Nanobody variants against a plant CTD phosphatase

The target is the FCP1 homology domain of the ubiquitin-like domain-containing CTD phosphatase from Arabidopsis thaliana. Its site comprises a short strand and the neighbouring helices and loops.

Target sequence: CRQGKKLLVLDIDYTLFDHRSTAENPLQLMRPYLHEFLTAAYAEYDIMIWSATSMKWVELKMTELGVLNNPNYKVTALLDHLAMITVQSDTRGIFDCKPLGLIWALLPEFYNPGNTIMFDDLRRNFVMNPQNGLTIKPFRKAHANRDTDQELVKLTQYLLTI

Starting nanobody (VHH), 126 residues: QVQLQESGGGLVQPGGSLRLSCAASGFTFSDHWMYWVRQAPEKGLEWVSTISYSGNVKYYKDSVKGRFTVSRDNAKNTLYLQMNSLKPEDAAQYYCAKLPDGIVFPGRVVSEVLYRGQGTQVTVSS

This is the structural model for those sequences.
């Protein structure tokens, strides 16, 4: 945690990585410009990863993609499905979401609603904090789309503007 | 109930070595990232090292890199810290620790939610 930095919270599946396609080299399923995006974001943001999968899967994927030990940026925290909460909506029923309030309660001297943004391909994940979430176009069919996908470049420009 | 029992501390001269052990029970040890933290008199809790559940990813405070090695034996539910080239500033109560499920901090601790044992004292004096 760095004093004076904002917080970027990122999903993995369909945000940074295509988990449904197959490849011998998992880097072929990585969303284009991932490391450039994280490096540029790290200048103004601390980075956290929050996935609806298990911590073992998070560690494996973030290691395979070269994220956990990258020399150009650091990951501040990893969160998995056990940090999610179940909510009940009169109109939507029961579902799990990613409450940013957990992070703000653990690290109040660094992060708050005024300096936190979450990127996730599922809007329901930030239902508790809708003003802090941005729904990301899912990165699907990596073999077909990896040569043209520019979403992380666009998101880099967005983060540097706000 | 989470239980962590540290051992292996003692008195050593500067430049000496100690090996700390931590016996874990009351949770599935092999499913958790584990931490070594320390506390010197009248100081706050200081993060020392982190090790992933498999032991394949390890992190160290800059001042101990190259001197300390964290390891684990998941079959024995035991965490280790090999401390070489000990300095007077390393003198502290050392704790084995874990965080609640769902979150990992590779290079820090949050003392308000940390599970830790009773600790083992490391004293470095000439």
């Amino acid at each position: 945690c760095r004093q004076g930095k904002k917080l970027l919270v990122l999903d993995i599946d369909y945000t940074l990585f295509d988990h449904r396609s197959t490849a011998e080299n998992p880097l072929q399923l990585m969303r284009p410009y991932l490391h450039e995006f994280l490096t540029a974001a790290y200048a103004e943001y601390d980075i956290m990863i929050w996935s609806a999968t298990s911590m073992k899967w998070v560690e494996l994927k973030m290691t395979e993609l070269g994220v956990l030990n990258n020399p150009n940026y650091k990951v501040t925290a990893l969160l998995d499905h056990l940090a999610m909460i179940t909510v009940q909506s009169d109109t939507r029923g029961i579902f799990d979401c990613k409450p940013l309030g957990l992070i703000w309660a653990l690290l109040p001297e660094f992060y708050n609603p005024g300096n936190t943004i979450m990127f996730d391909d599922l809007r329901r994940n930030f239902v508790m904090n809708p003003q802090n979430g941005l729904t990301i176009k899912p990165f699907r069919k990596a073999h077909a789309n990896r040569d043209t996908d520019q979403e992380l470049v666009k998101l880099t420009q967005y983060l540097l503007t706000i | 109930q989470v239980q962590l029992q540290e051992s292996g501390g003692g008195l050593v001269q500067p430049g000496g070595s100690l090996r700390l052990s931590c016996a874990a029970s009351g949770f599935t040890f092999s499913d958790h990232w584990m931490y070594w933290v320390r506390q010197a008199p009248e100081k706050g809790l200081e993060w020392v090292s982190t090790i992933s559940y498999s032991g394949n990813v390890k992190y160290y405070k800059d001042s101990v890199k190259g001197r300390f090695t964290v390891s684990r034996d998941n079959a024995k539910n035991t965490l280790y810290l090999q401390m070489n080239s000990l300095k007077p500033e390393d003198a502290a109560q050392y704790y084995c620790a874990k965080l609640p499920d769902g979150i990992v901090f590779p290079g820090r601790v949050v003392s308000e939610v940390l599970y830790r044992g009773q600790g083992t004292q490391v004293t470095v004096s000439s």

All structures and outcomes here are predictions, with no measurements behind them. Numbering is sequential along each chain rather than by an antibody scheme, and residues belong to the binder unless marked as the target's. Each variant is made from, and compared with, the best design so far, called the incumbent.

1. What happens to binding when V57K+D101W+R108W is introduced? Predicted binding falls sharply, and the starting design stays. In CDR3, R108 lies against target C1, whereas W108 also reaches target T76 and L107. K57 in CDR2 meets target T63, and W101 keeps the contact with target L82. However, Y59 loses its hydrogen bond to the target L68 backbone and F105 leaves target L107, so the added bulk may displace useful contacts.

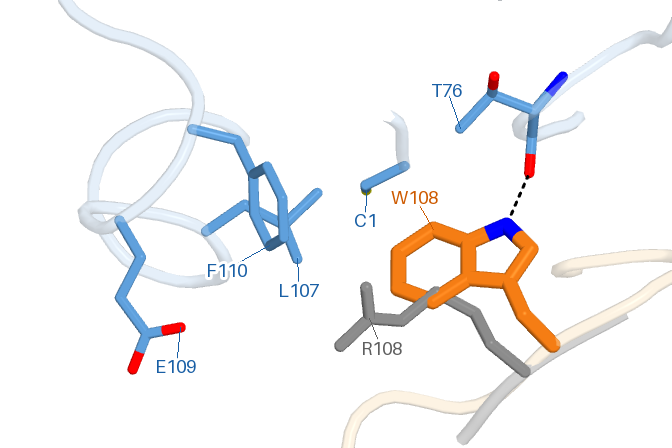
R108W is shown near target C1, T76 and L107, with the old side chain gray, the new one orange and target residues blue. These views use one predicted model apiece and draw its polar contacts as dashes; a bond that most other predictions lack is treated as absent in the text.

2. In the model, does S30D+Y53W+I103W tighten or loosen the complex? It loosens it. In CDR3, I103 rests on target L79, while W103 also covers target A77, L102, I103 and L106. W53 in CDR2 adds a hydrogen bond to target E59, and position 30 stays peripheral. Meanwhile W33 loses its bond to target E59 and its contact with target L78, which may outweigh the extra hydrophobic contact.

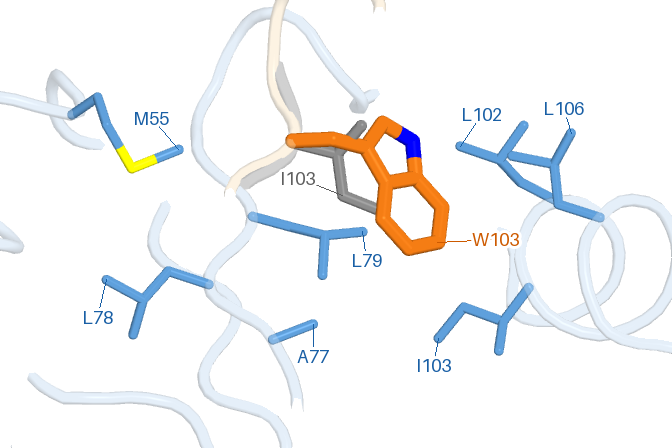
I103W is shown among target A77, L79, L102, I103 and L106.

3. Does D31Q+S52Y weaken binding? Yes, it is predicted to. D31 in CDR1 forms a salt bridge with target K56, which neutral glutamine cannot replace. The small S52 in CDR2 hydrogen-bonds to target E59, whereas tyrosine only grazes it. Either lost polar link could account for the decline.

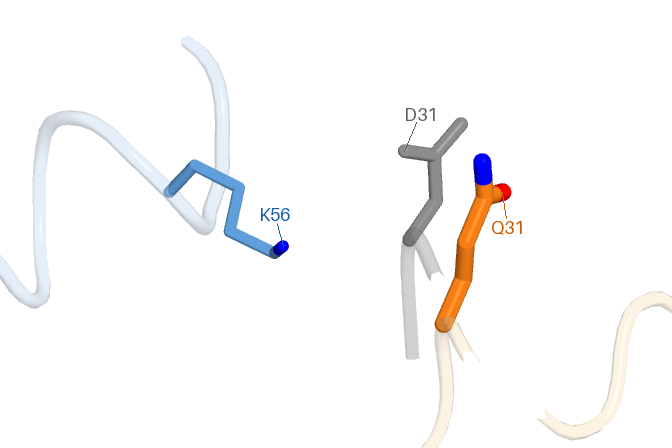
D31Q is shown beside target K56.

4. For binding, is V104M+R108L an upgrade or a downgrade? A predicted downgrade. In CDR3, M104 keeps valine's contact with target M55 and backbone bond to target L78. It also settles against that leucine, which W33 leaves. L108 gives up target C1, and I103 and V113 lose target L79 and L106, respectively. The new contacts apparently fail to repay these losses.

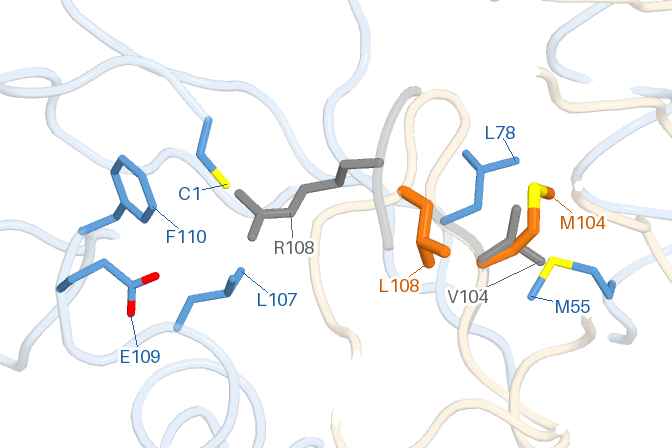
V104M+R108L is shown with target C1, M55, L78 and L107.

5. Is Y53I+R108H harmful or helpful? Helpful, by prediction, and this variant becomes the incumbent. Y53 lies against target K56 and E59; I53 lies against target M55 and K56 and bonds to target E59 through its backbone, as S54 now does too. H108 only brushes target L107, and the D31 salt bridge disappears. A better fit of CDR2 against the helix is plausible, although neither change is tested alone.

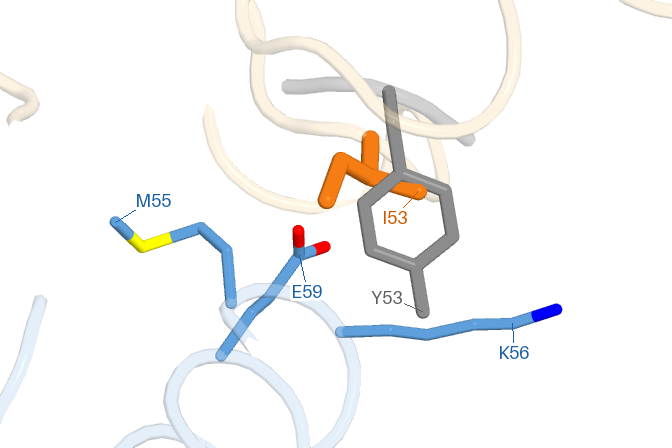
Y53I is shown beside target M55, K56 and E59.

6. Suppose S52R+V104F is introduced: how does binding respond? It drops steeply in the model. R52 trades serine's hydrogen bond to target E59 for a salt bridge, while F104 makes the same contacts as valine. Around them, W33 loses its bond to target E59 and contact with target L68, and I53 leaves target M55. The larger side chains may crowd their neighbours despite the favorable charge pairing.

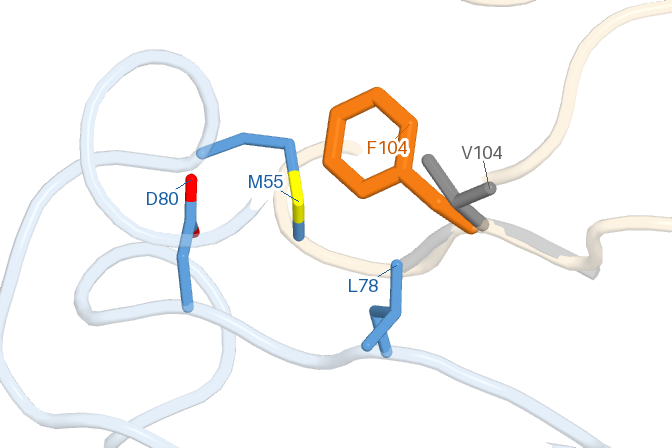
V104F is shown with target M55, L78 and D80.

7. Does D101L+G102L+F105I make the modelled complex tighter or looser? Neither appreciably, so the incumbent stays. In CDR3, L101 still meets target L82. L102 preserves glycine's backbone bond to target D80 and adds contact with target L82 and A83. I105, though, only skims target A77 and L107, where phenylalanine sits firmly. Gains and losses may cancel.

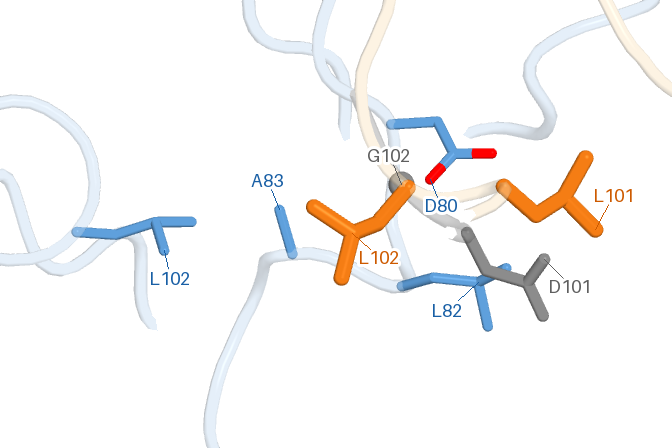
D101L+G102L is shown near target D80, L82 and A83.

8. Does D101P+F105L weaken binding? No, predicted binding strengthens slightly, and both changes carry forward. P101 touches target L82 as aspartate does, while L105 keeps target A77 but loses target L107. The salt bridge from D31 to target K56 returns. Proline removes a charge beside a hydrophobic residue and may stiffen CDR3, but its share of the gain is unknown.

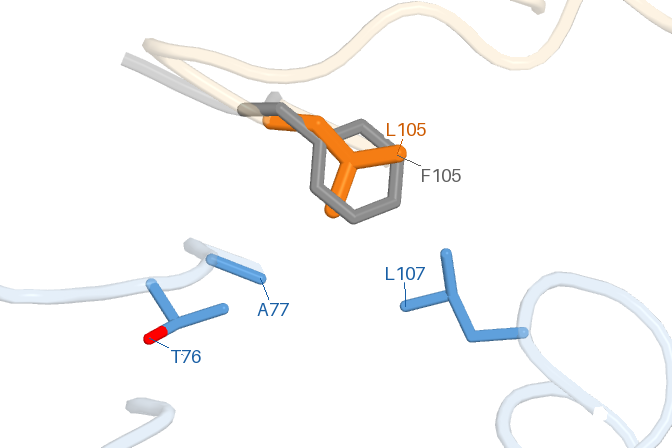
F105L is shown beside target T76, A77 and L107.

9. Is W33V+L105I a step up or down for binding? A step down, as computed. W33 in CDR1 spans target E59, L68 and L78 and hydrogen-bonds to the glutamate, whereas valine makes no lasting contact. I105 also loosens leucine's hold on target A77. Valine is probably too short to cover the surface that the indole ring spans.

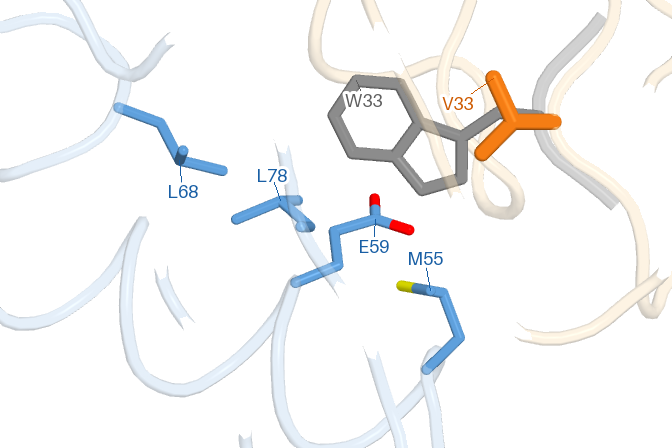
W33V is shown with target M55, E59, L68 and L78.

10. Does W33I+G102W harm or help? It greatly harms predicted binding. W102 keeps the backbone bond to target D80 and adds contact with target L82, A83, L102 and L106. Yet I33 hardly reaches the target, S52 loses target E59, and the D31 salt bridge breaks. More CDR3 contact seemingly cannot make up for dismantling the cluster around W33.

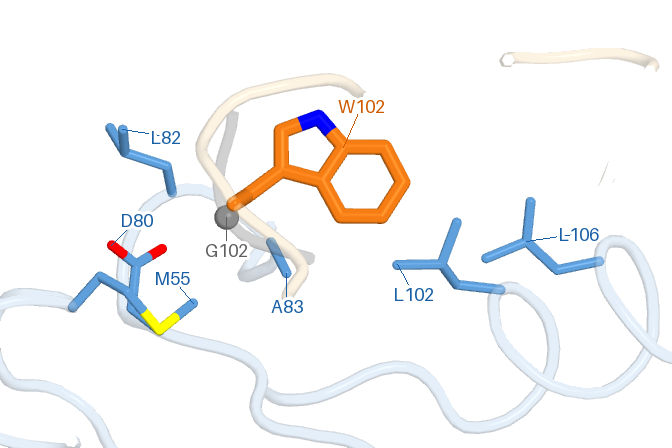
G102W is shown among target D80, L82, A83, L102 and L106.

11. What becomes of binding with S30Y+S52R+P101M? It is predicted to decrease greatly. R52 reaches target T63 and L68 but lacks serine's hydrogen bond to target E59, and I53 loses its own bond there. Y30 makes no stable contact, and M101 holds target L82 more loosely than proline. Both variants containing R52 fare very poorly, suggesting too little room for arginine.

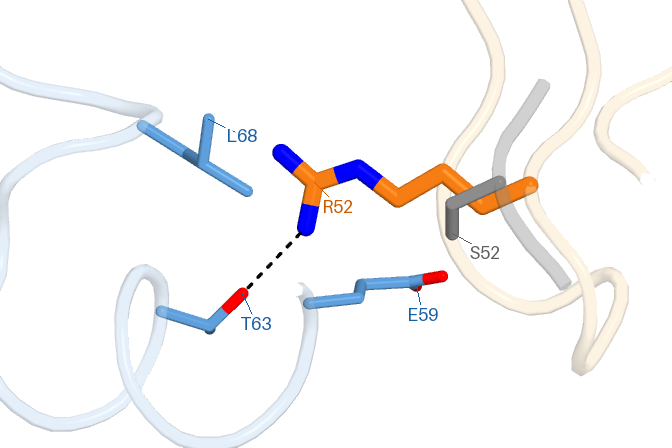
S52R is shown near target E59, T63 and L68.

12. In the model, does P101A+V110P tighten or loosen the complex? Neither; it is about the same, and the incumbent stays. Alanine retains proline's contact with target L82, so the ring may be dispensable at 101. Further along CDR3, P110 rests on target L106, which valine only brushes, without an evident net benefit.

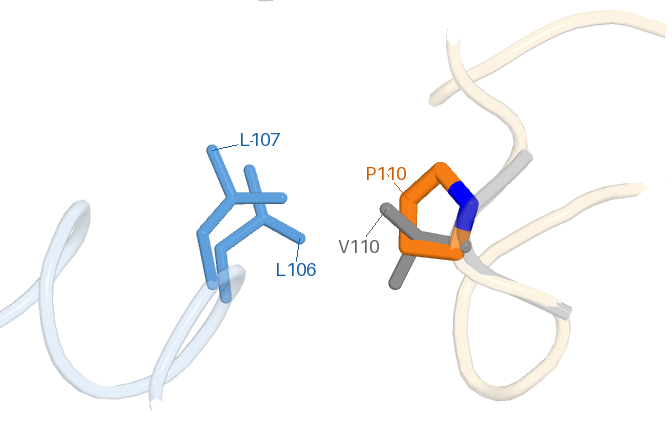
V110P is shown beside target L106 and L107.

13. Does S52N+H108F+V113I weaken binding? Yes, according to the prediction. N52 keeps the hydrogen bond to target E59, F108 adds target L107 to histidine's contacts with target C1 and F110, and I113 still meets target L106. However, I53 loses target M55 and K56 along with its backbone bond. Even modest enlargement at 52 may shift CDR2.

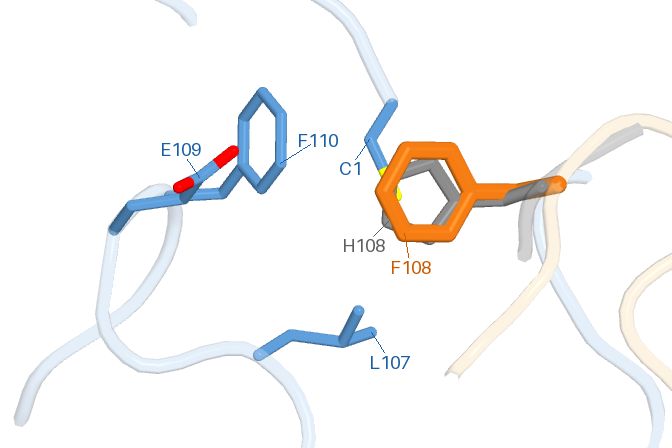
H108F is shown with target C1, L107 and F110.

14. For binding, is I53K+V113F an upgrade or a downgrade? A large predicted downgrade. K53 still lies against target M55 and K56, and F113, like valine, against target L106. But positions 33, 53 and 54 lose hydrogen bonds to target E59, and D31 loses its salt bridge. A positive charge beside target K56 may upset this network, though the bulkier F113 could contribute.

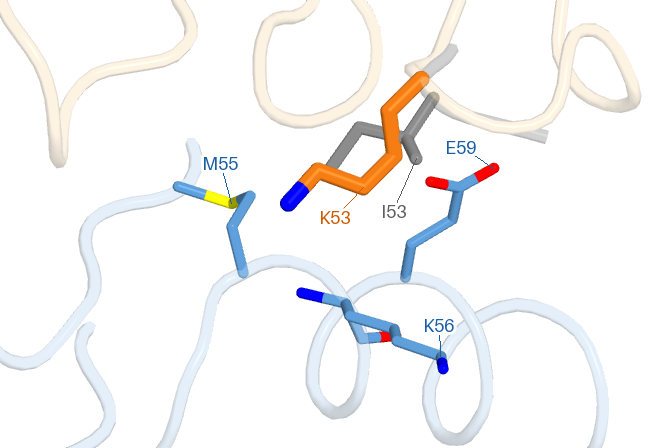
I53K is shown beside target M55, K56 and E59.

15. Is S30G+H32Y+V113I harmful or helpful? Slightly helpful in the model, making this the incumbent. In CDR1, position 30 still only grazes target K56 and position 32 has no steady partner, while I113 keeps target L106. Elsewhere V104 gains contact with target L78, L105 shifts from target A77 to target T76 and L107, and W33 loses its hydrogen bond. These contacts do not clearly explain the gain.

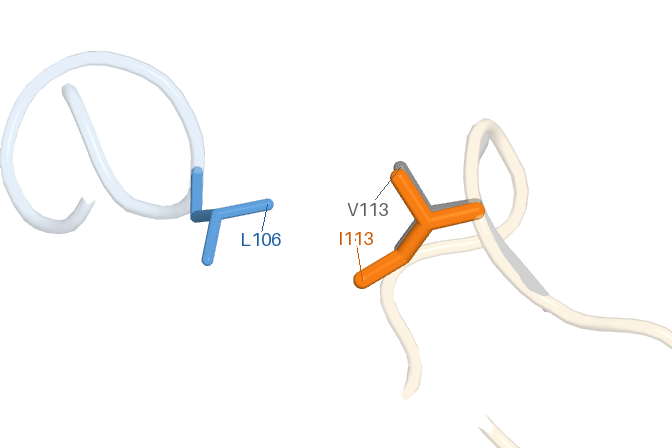
V113I is shown next to target L106.

16. What happens to binding on introducing W33Y+I53D? Predicted binding decreases. Y33 touches target M55 in place of tryptophan's broad contact with target E59, L68 and L78. D53 exchanges isoleucine's hydrophobic contacts for a salt bridge to target K56, but also sits near the negative target E59. Repulsion and reduced ring coverage may both be at work.

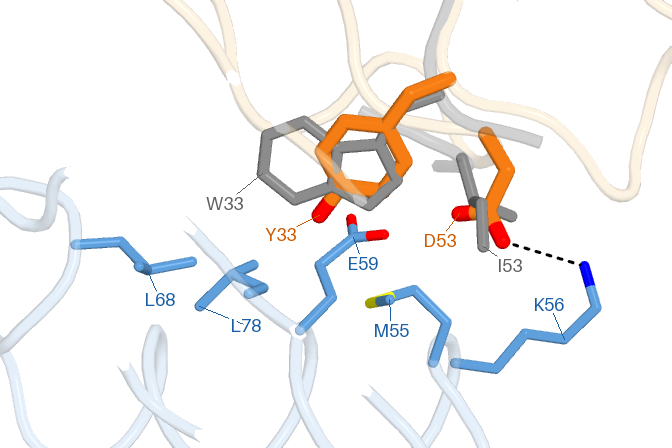
W33Y+I53D is shown with target M55, K56, E59, L68 and L78.

17. Does I53S+H108F+S111D tighten or loosen the modelled complex? It stays roughly level, and the incumbent remains. S53 gives up isoleucine's hold on target M55 and K56, F108 matches histidine's contacts, and position 111 in CDR3 still has no steady partner. New contacts from G30 to target K56 and V57 to target E59 may compensate.

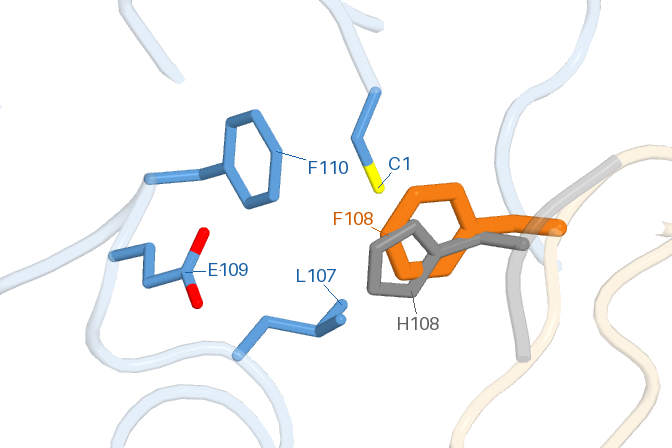
H108F is shown near target C1, L107, E109 and F110.

The best design is variant 15, which carries S30G+H32Y+Y53I+D101P+F105L+R108H+V113I. It is predicted to bind far better than the start, and its interface is modelled with confidence.

Final sequence: QVQLQESGGGLVQPGGSLRLSCAASGFTFGDYWMYWVRQAPEKGLEWVSTISISGNVKYYKDSVKGRFTVSRDNAKNTLYLQMNSLKPEDAAQYYCAKLPPGIVLPGHVVSEILYRGQGTQVTVSS

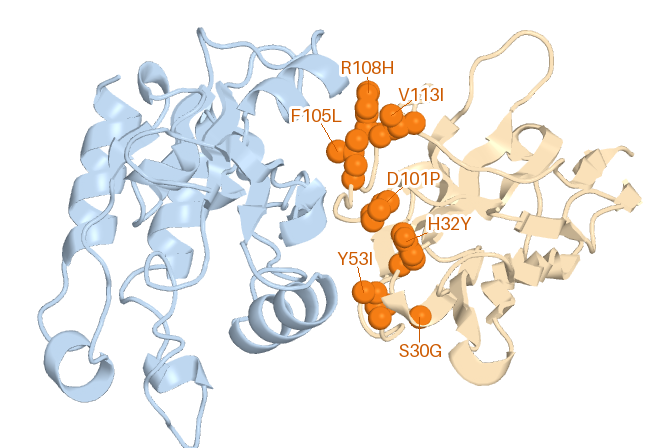
The final complex shows the target in pale blue and the binder in pale orange, with side chains that differ from the start as orange spheres.

Around target M55, K56 and E59, the predictions favor a broad tryptophan at binder position 33, small hydrogen-bonding serines at 52 and 54, and an acidic D31 facing target K56. Position 53 appears to suit a compact, uncharged side chain such as isoleucine, with serine tolerated in one combination. Nearby, V57 and Y59 engage target L68.

In CDR3, the favored designs keep backbone bonds from 102 and 104 to target D80 and L78. Modest nonpolar side chains at 101, 104, 105 and 113 cover target L82, M55, L107 and L106, respectively, while H108 lies against target C1, L107 and F110.

The predictions argue against replacing W33, enlarging S52, placing a charge at 53, or adding CDR3 bulk at the expense of the contacts around target E59. Because every variant combines changes, these preferences for individual positions remain inferences.